Side-chain edits in a minibinder against dihydroorotate dehydrogenase (quinone)

The surface this binder covers on dihydroorotate dehydrogenase (quinone) has two adjoining parts. One is a loop that presents a proline, a lysine and a tryptophan. The other is a short helix bearing tyrosines and a histidine, with an aspartate just past its end. The binder is a three-helix protein of 64 residues. All structures and binding outcomes here are computed, and none has been measured.

Target sequence: MEKVKDFYTGYEGEPEIIFYFENFDGQKVQLKAWIGYFDSIMAAIQPTKNGWSGLSYYYHTDTGWFEETPWRIPDLGDALNNLQSVNKTELDQETLTVYQSIFELLHQVQLIDGEVWVEYY

Starting binder: NPEERLRAKRFYRILVIYGNALEEMGDPEKARIVRADAEAVAEAYDAGDFERIAELRQRYIRPQ

Predicted structure:
């Protein structure tokens, strides 16, 4: 039984970003999103004096999943801290739902000291 | 190479955003440095000098 959260259907032909992990039963648990949602989430994160951190570092430097897919998130704590800095007032309701789902997935996996992988198509 | 051109334009835009944010945060000296790098990217882009753009990009990639 595959568990899939699908925020991509309806955007075929546009780029897709996928977050996934393998649960304790060996099943792949996926969150699929239209890249436009992720672009909006990344745009709602301001840099610090040292630039962007977490996922927004890789997003803005064209590294990470842009260089290698699938790509393992190297530090879930850093990724979650970066996502917590999102200005939620800049997100529409659909994007906020996607944001919350991404955050929840990463947080759940962090609690079990697991790994989250990113695919970009 | 169209991908190199798109990446270079994105890099220029990111440096402009970062420079503006640094000024808002009260670090005008670093803002000046970042904005000078943005101008260097634009100049290198117009000259077709993608090796120079790669050098400038390395200033913003964390050492590992």
């Amino acid at each position: 039984m595959e568990k899939v959260k699908d925020f991509y259907t309806g955007y075929e032909g546009e780029p897709e970003i996928i977050f996934y992990f393998e649960n304790f039963d060996g099943q792949k648990v996926q969150l699929k999103a239209w890249i436009g949602y992720f672009d909006s989430i990344m745009a709602a994160i301001q840099p610090t004096k040292n630039g962007w951190s977490g996922l927004s570092y890789y997003y803005h430097t064209d590294t990470g999943w842009f260089e290698e897919t699938p790509w393992r998130i190297p530090d879930l704590g850093d990724a979650l801290n970066n996502l917590q800095s999102v200005n939620k007032t800049e997100l529409d309701q659909e994007t906020l739902t996607v944001y919350q789902s991404i955050f929840e997935l990463l947080h759940q996996v962090q609690l079990i000291d697991g790994e989250v992988w990113v695919e970009y198509y | 190479n169209p991908e190199e051109r798109l990446r270079a334009k994105r890099f220029y835009r990111i440096l402009v955003i970062y420079g503006n944010a640094l000024e808002e945060m009260g670090d005008p000296e670093k803002a000046r440095i970042v904005r000078a790098d943005a101008e260097a990217v634009a100049e290198a882009y117009d000259a077709g000098d993608f090796e120079r753009i790669a050098e400038l990009r390395q200033r913003y990639i964390r050492p590992q």

At the start, the binder's first helix runs from target Y59 and H60 to the target loop spanning P47 to W52. Its second helix contributes K30, and its third helix and tail reach target D62, Y57 and W52. Each round is compared with the template, meaning the best design so far. Edited positions are always the binder's.

Round 1 combines Y to R at position 18 with D to T at position 27. Y18, on the first helix, lies against target P47, K49, G51 and W52 and hydrogen bonds to the backbone of K49 and G51. D27, in a loop, has no lasting contact. Predicted affinity falls sharply, and no reliable complex emerges. Losing the hydrophobic ring is the likelier cause, though the edits are not separated.

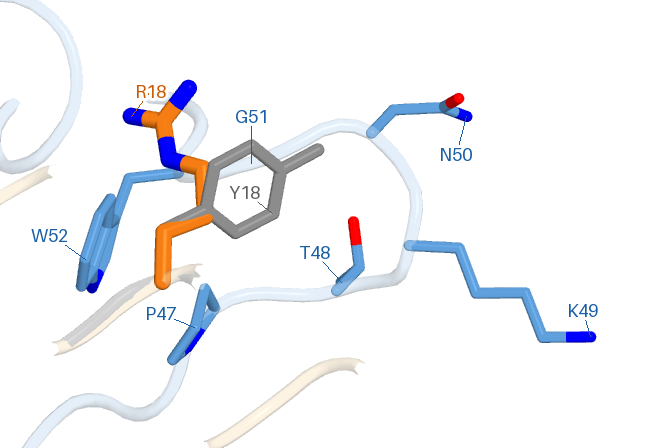
Y to R at position 18, overlaid on the earlier pose beside target P47 through W52, with the old side chain gray, the new one orange and target residues blue. The close-ups each come from a single predicted structure, whose polar contacts are dashed; the text follows the consensus of the predictions, so the two can differ.

Round 2 changes Y to R at position 60, where the third helix only grazes target Y57 and T61. Predicted binding is greatly reduced, and the binder's placement becomes uncertain. Such faint contacts do not explain so large a loss.

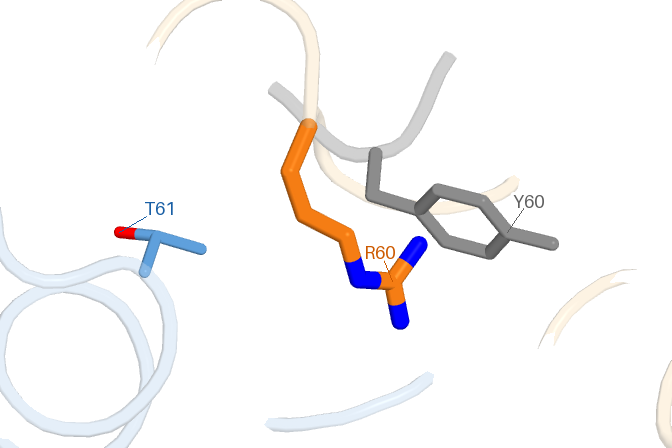
Y to R at position 60, with target T61.

In round 3 the edit is R to E at position 32, a second-helix site with no stable target contact. It is predicted to be neutral and is not kept. The glutamate also stays clear of the target, which probably explains why reversing the charge matters so little.

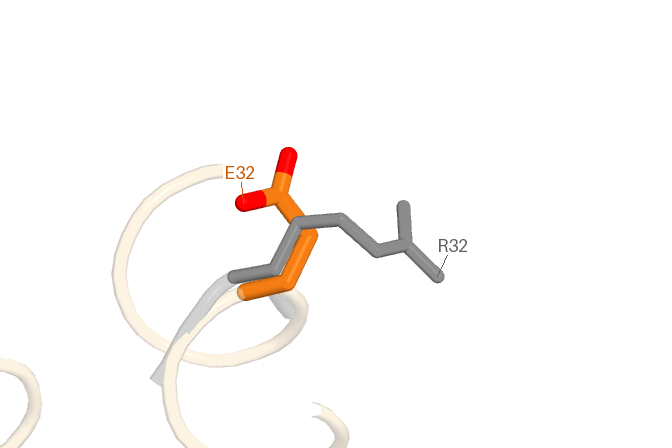
R to E at position 32, with no target residue near enough to draw.

Round 4 puts R to E at position 10, on the first helix. The arginine rests on target Y59, hydrogen bonds to its backbone and forms a salt bridge with target D62. Predicted affinity is much lower, with no dependable pose. A carboxylate here would plausibly repel D62.

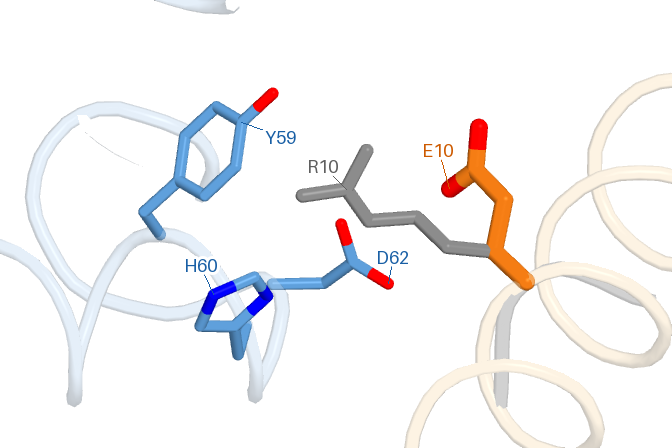
R to E at position 10, overlaid on the earlier pose with target Y59, H60 and D62.

Round 5 pairs M to T at position 25 with R to Y at position 57. M25 lies against target T48 and K49, while R57, on the third helix, makes a salt bridge to target D62. The pair is predicted to be strongly deleterious and leaves the docking unresolved. Threonine may be too short to reach the loop, or the tyrosine ring may fit poorly beside D62.

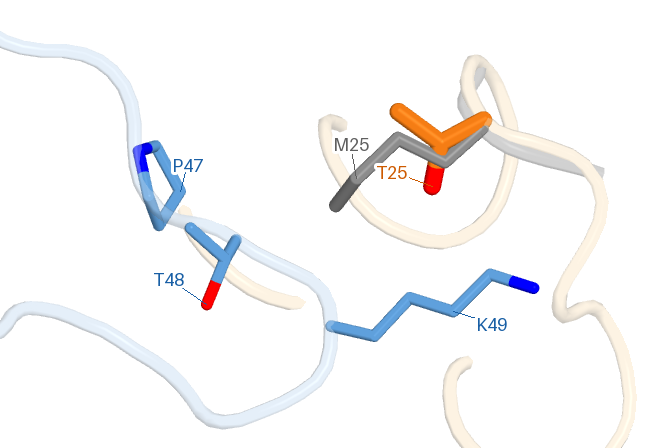
M to T at position 25, overlaid on the earlier pose with target P47, T48 and K49.

Round 6 makes the edit L to Y at position 6, early in the first helix, where the leucine has no persistent target contact. Predicted binding is improved, and this variant becomes the template. The tyrosine finds no steady partner either, so the contacts leave the gain unexplained.

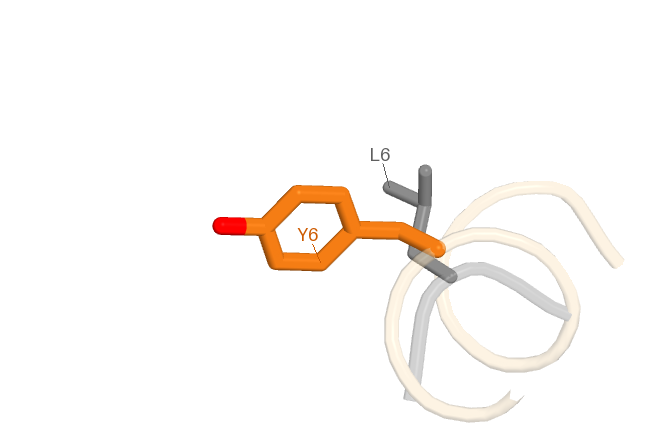
L to Y at position 6, with no target residue within drawing range.

Round 7 brings Y to W at position 18 and M to I at position 25. Both old residues lie on the target loop, Y18 across P47, K49, G51 and W52, and M25 on T48 and K49. Predicted affinity falls steeply, without a trustworthy pose. The larger indole may crowd the loop, or the branched isoleucine may lack methionine's flexible reach.

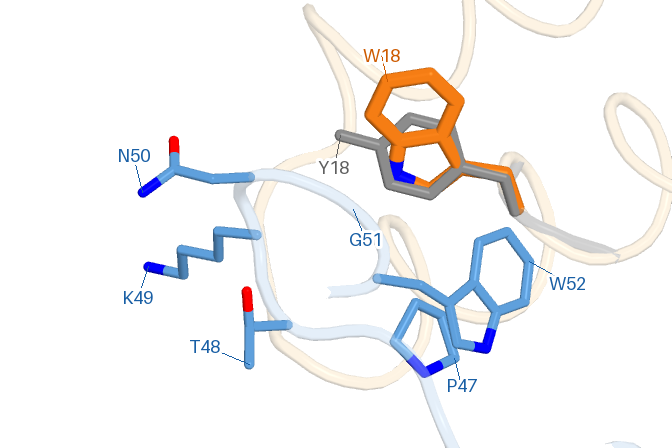
Y to W at position 18, overlaid on the earlier pose with target P47 through W52.

Round 8 tries R to I at position 10, where the arginine bonds to the backbone of target Y59 and pairs with target D62. Predicted binding is much reduced, and no clear pose remains. Isoleucine can make neither polar interaction, and this template apparently has nothing to make up for them.

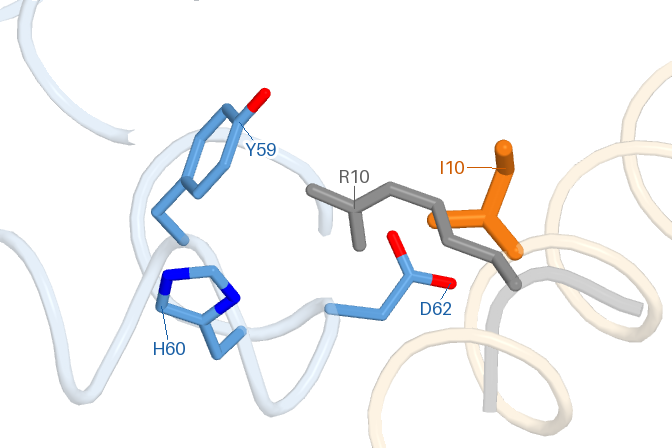
R to I at position 10, with target Y59, H60 and D62.

For round 9 the edit is I to Y at position 14, midway along the first helix and against target W52 and H60. It is predicted to be highly deleterious, and the binder cannot be placed reliably. The space beside those two rings is probably too tight for a third.

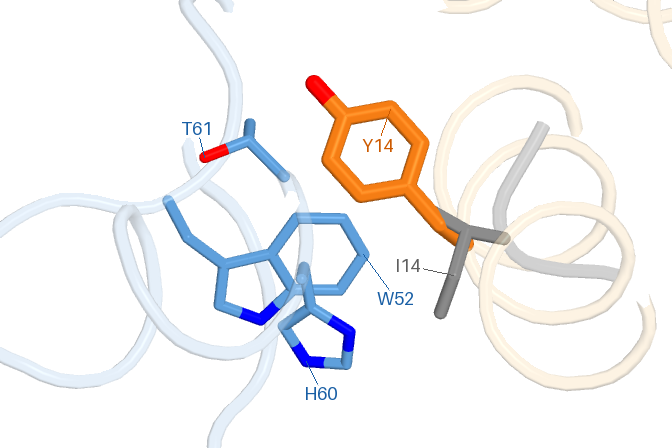
I to Y at position 14, with target W52, H60 and T61.

Round 10 changes R to I at position 62, in the tail. The arginine hydrogen bonds to the backbone of target W52 and lies on target Y57, which also bonds to its main chain. Predicted affinity is far lower, with the pose in doubt. A short, nonpolar side chain presumably cannot span the gap to the loop or bond there.

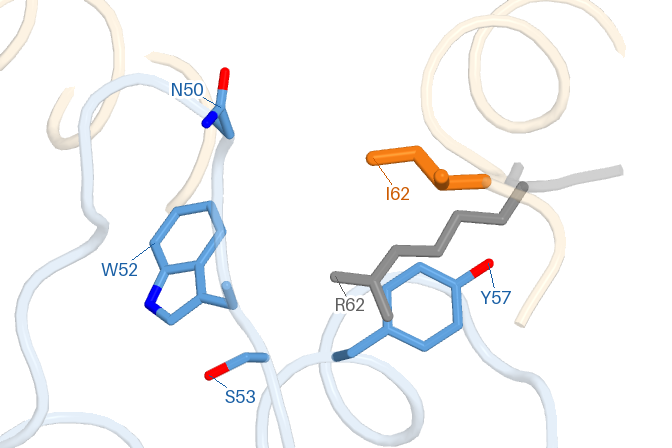
R to I at position 62, with target N50, W52, S53 and Y57.

Round 11 joins E to R at position 3 with R to I at position 10. E3 has no regular partner, while R10 holds target Y59 and D62. Predicted binding is heavily reduced, and no convincing complex forms. The position 10 edit did as much alone on this template, so the added arginine seems to offer no rescue.

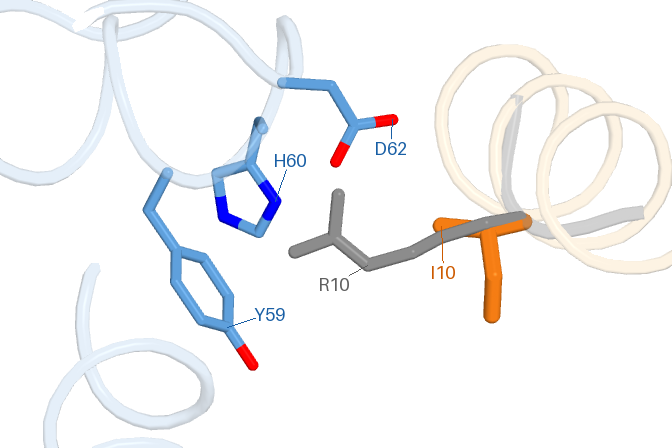
R to I at position 10, overlaid on the earlier pose with target Y59, H60 and D62.

Round 12 combines I to S at position 14 with Q to R at position 64. I14 touches target W52 and H60, and the terminal Q64 has no lasting contact. Predicted affinity rises sharply, and both edits enter the template. S14 still touches both rings and adds a hydrogen bond to H60, while R64 forms a salt bridge with target E67. Binder R7 and R10 now reach target F66, and binder I61 meets target T63. The smaller serine may let the helix settle closer while the new charge pair secures the tail, but neither edit can be credited alone.

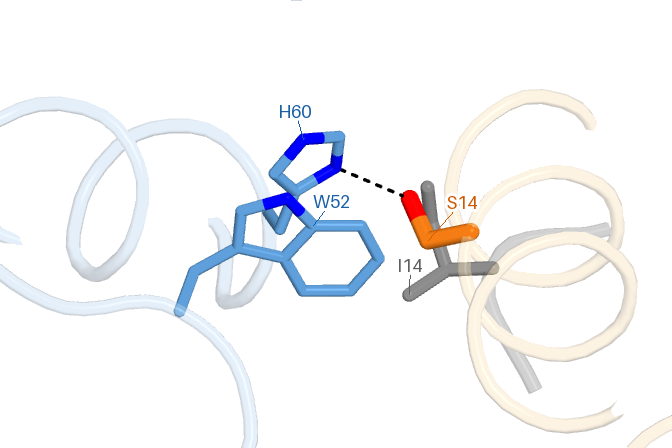
I to S at position 14, with target W52 and H60.

In round 13 the edit is I to P at position 61, a tail residue resting on target T61 and T63. Predicted affinity is much lower. The proline keeps neither contact. Binder R7 also leaves target F66, and binder Y18 loses its packing on target K49 and its bond to G51. New bonds from binder E3 to target Y120 and binder Y6 to target D39 do not compensate. Proline may reshape the tail and shift the whole binder.

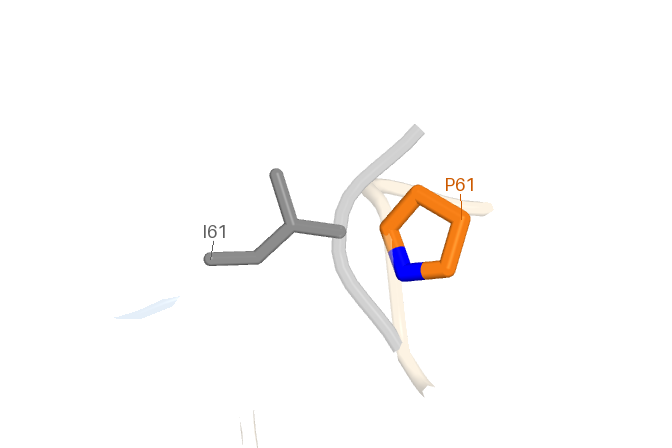
I to P at position 61, with the old binder overlaid on the new pose and no target residue near enough to draw.

Round 14 makes the edit A to T at position 21, where the first helix meets target P47. Predicted binding is essentially unchanged, so the template keeps alanine. Threonine holds the same contact, and binder I17 now touches P47 too. There seems to be room for a slightly larger residue, but no reward.

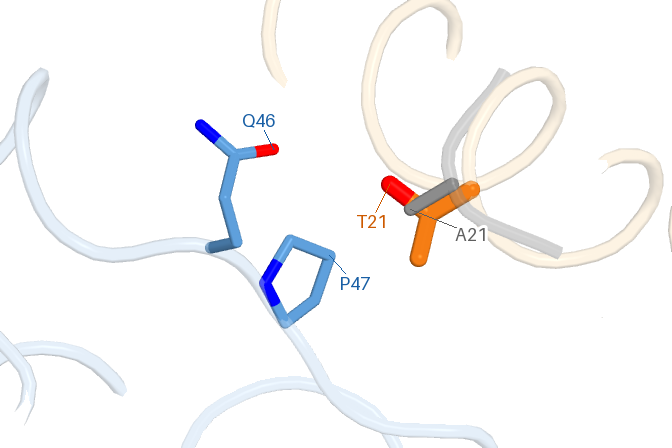
A to T at position 21, with target Q46 and P47.

Round 15 tries R to I at position 10, where the arginine lies against target Y59 and F66 and pairs with target D62. The edit is predicted to be beneficial and is carried forward. I10 packs against Y59, while binder R7 gains a hydrogen bond to that residue's backbone. Binder E3 bonds to target Y120, and binder Y6 to target D39. The same edit was costly in round 8, before S14 and R64 were present. Those edits may position R7, one helical turn away, to take over the polar work, leaving position 10 free to be hydrophobic.

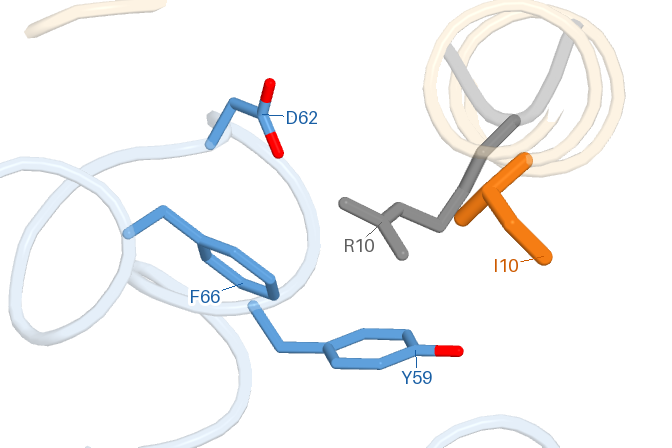
R to I at position 10, with target Y59, D62 and F66.

Round 16 pairs Y to L at position 18 with R to L at position 57. Y18 packs into the target loop and bonds to its backbone, while R57 lies along target T61 and D62 and forms a salt bridge with the latter. Predicted affinity stays about level, and the pair is not kept. L18 still touches target P47 and W52, L57 still touches T61 and D62, and binder R13 gains a hydrogen bond to target Y59. Packing may matter more than polar bonds at these sites, although the edits could be offsetting each other.

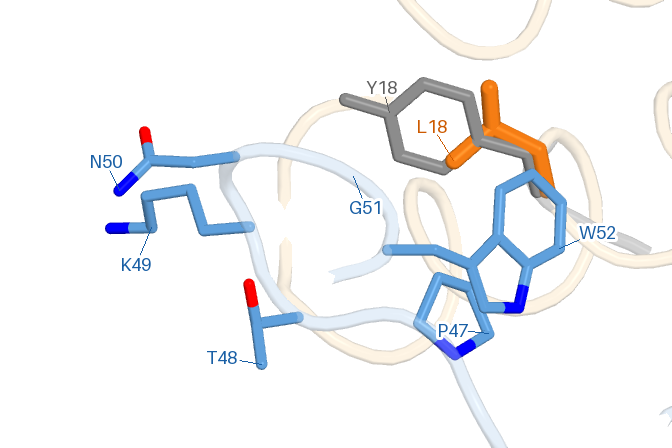
Y to L at position 18, with target P47 through W52.

Round 17 brings I to Y at position 10 and Y to K at position 18. The old residues sit on target Y59 and the target loop, respectively. Predicted binding is severely reduced, with no settled pose. Lysine may suit the nonpolar faces of target P47 and W52 poorly, and the bulkier ring at position 10 could add to the cost.

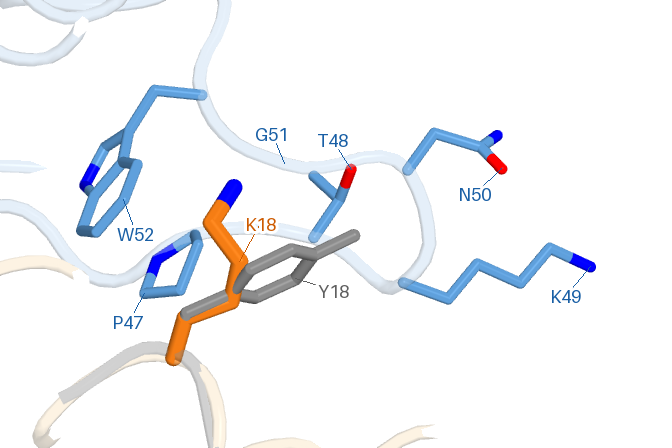
Y to K at position 18, overlaid on the earlier pose with target P47 through W52.

Round 18 combines S to Y at position 14 with Y to R at position 18. S14 touches target W52 and bonds to target H60, and Y18 covers the neighboring loop. Predicted affinity falls a long way, and the complex is poorly defined. Both edits appeared in earlier losses, so crowding at 14 and charge at 18 are both plausible causes.

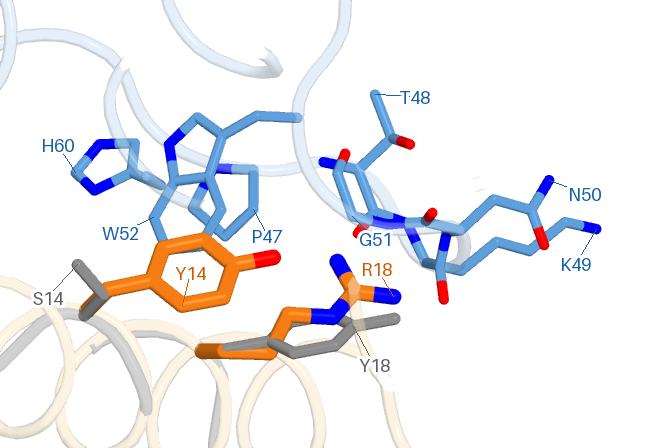
S to Y at position 14 and Y to R at position 18, overlaid on the earlier pose with target P47 through W52 and H60.

Round 19 joins Y to L at position 6 with R to Y at position 57. Y6 hydrogen bonds to target D39, and R57 contacts target T61 and pairs with D62. Together they are predicted to be strongly deleterious, leaving no reliable pose. The first edit undoes an earlier gain and the second was part of the loss in round 5, so either may contribute.

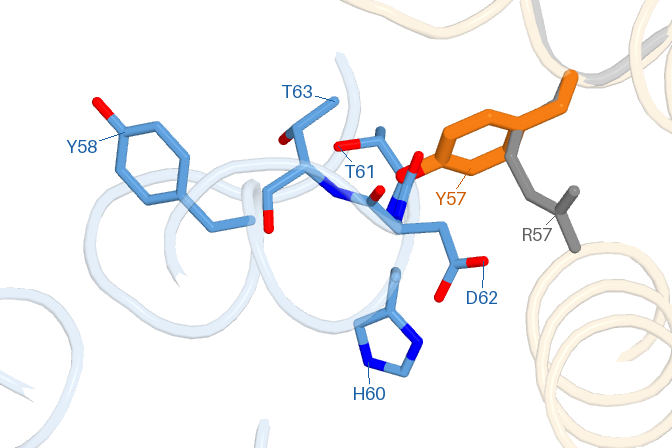
R to Y at position 57, overlaid on the earlier pose with target Y58 and H60 through T63.

The best design overall comes from round 15, with predicted affinity far higher than the starting binder's. It carries L to Y at position 6, R to I at position 10, I to S at position 14 and Q to R at position 64, and its interface is modelled with confidence.

Final binder: NPEERYRAKIFYRSLVIYGNALEEMGDPEKARIVRADAEAVAEAYDAGDFERIAELRQRYIRPR

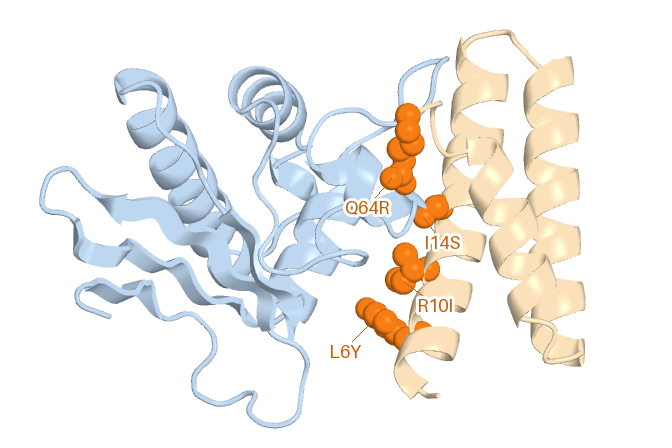
The whole final complex, with the target pale blue, the binder pale orange and side chains that differ from the start as orange spheres.

Against this target, the predictions favor a largely nonpolar helix face over the P47 to W52 loop, supplied by binder I17, Y18, A21, L22 and M25, with binder K30 bonding to the loop's backbone. Position 18 suits tyrosine and tolerates leucine, at least alongside L57. Variants with arginine, lysine or tryptophan there all fare badly, though each carries a second edit. Position 21 accepts alanine or threonine. At position 14, facing target W52 and H60, a small hydrogen-bonding serine is favored in combination with R64, and tyrosine is one to avoid.

Around target Y59 and D62, the predictions favor keeping an arginine from the first helix in reach. Binder R10 fills that role at first, and isoleucine is preferred there only in the setting where R7 takes over. Glutamate at 10 is disfavored, as are both variants with tyrosine at 57, while tyrosine is preferred to leucine at 6. Toward the tail, the predictions favor keeping the aromatic Y60, the hydrophobic I61 and the long, hydrogen-bonding R62, since arginine, proline and isoleucine at those respective positions each sharply lower predicted affinity.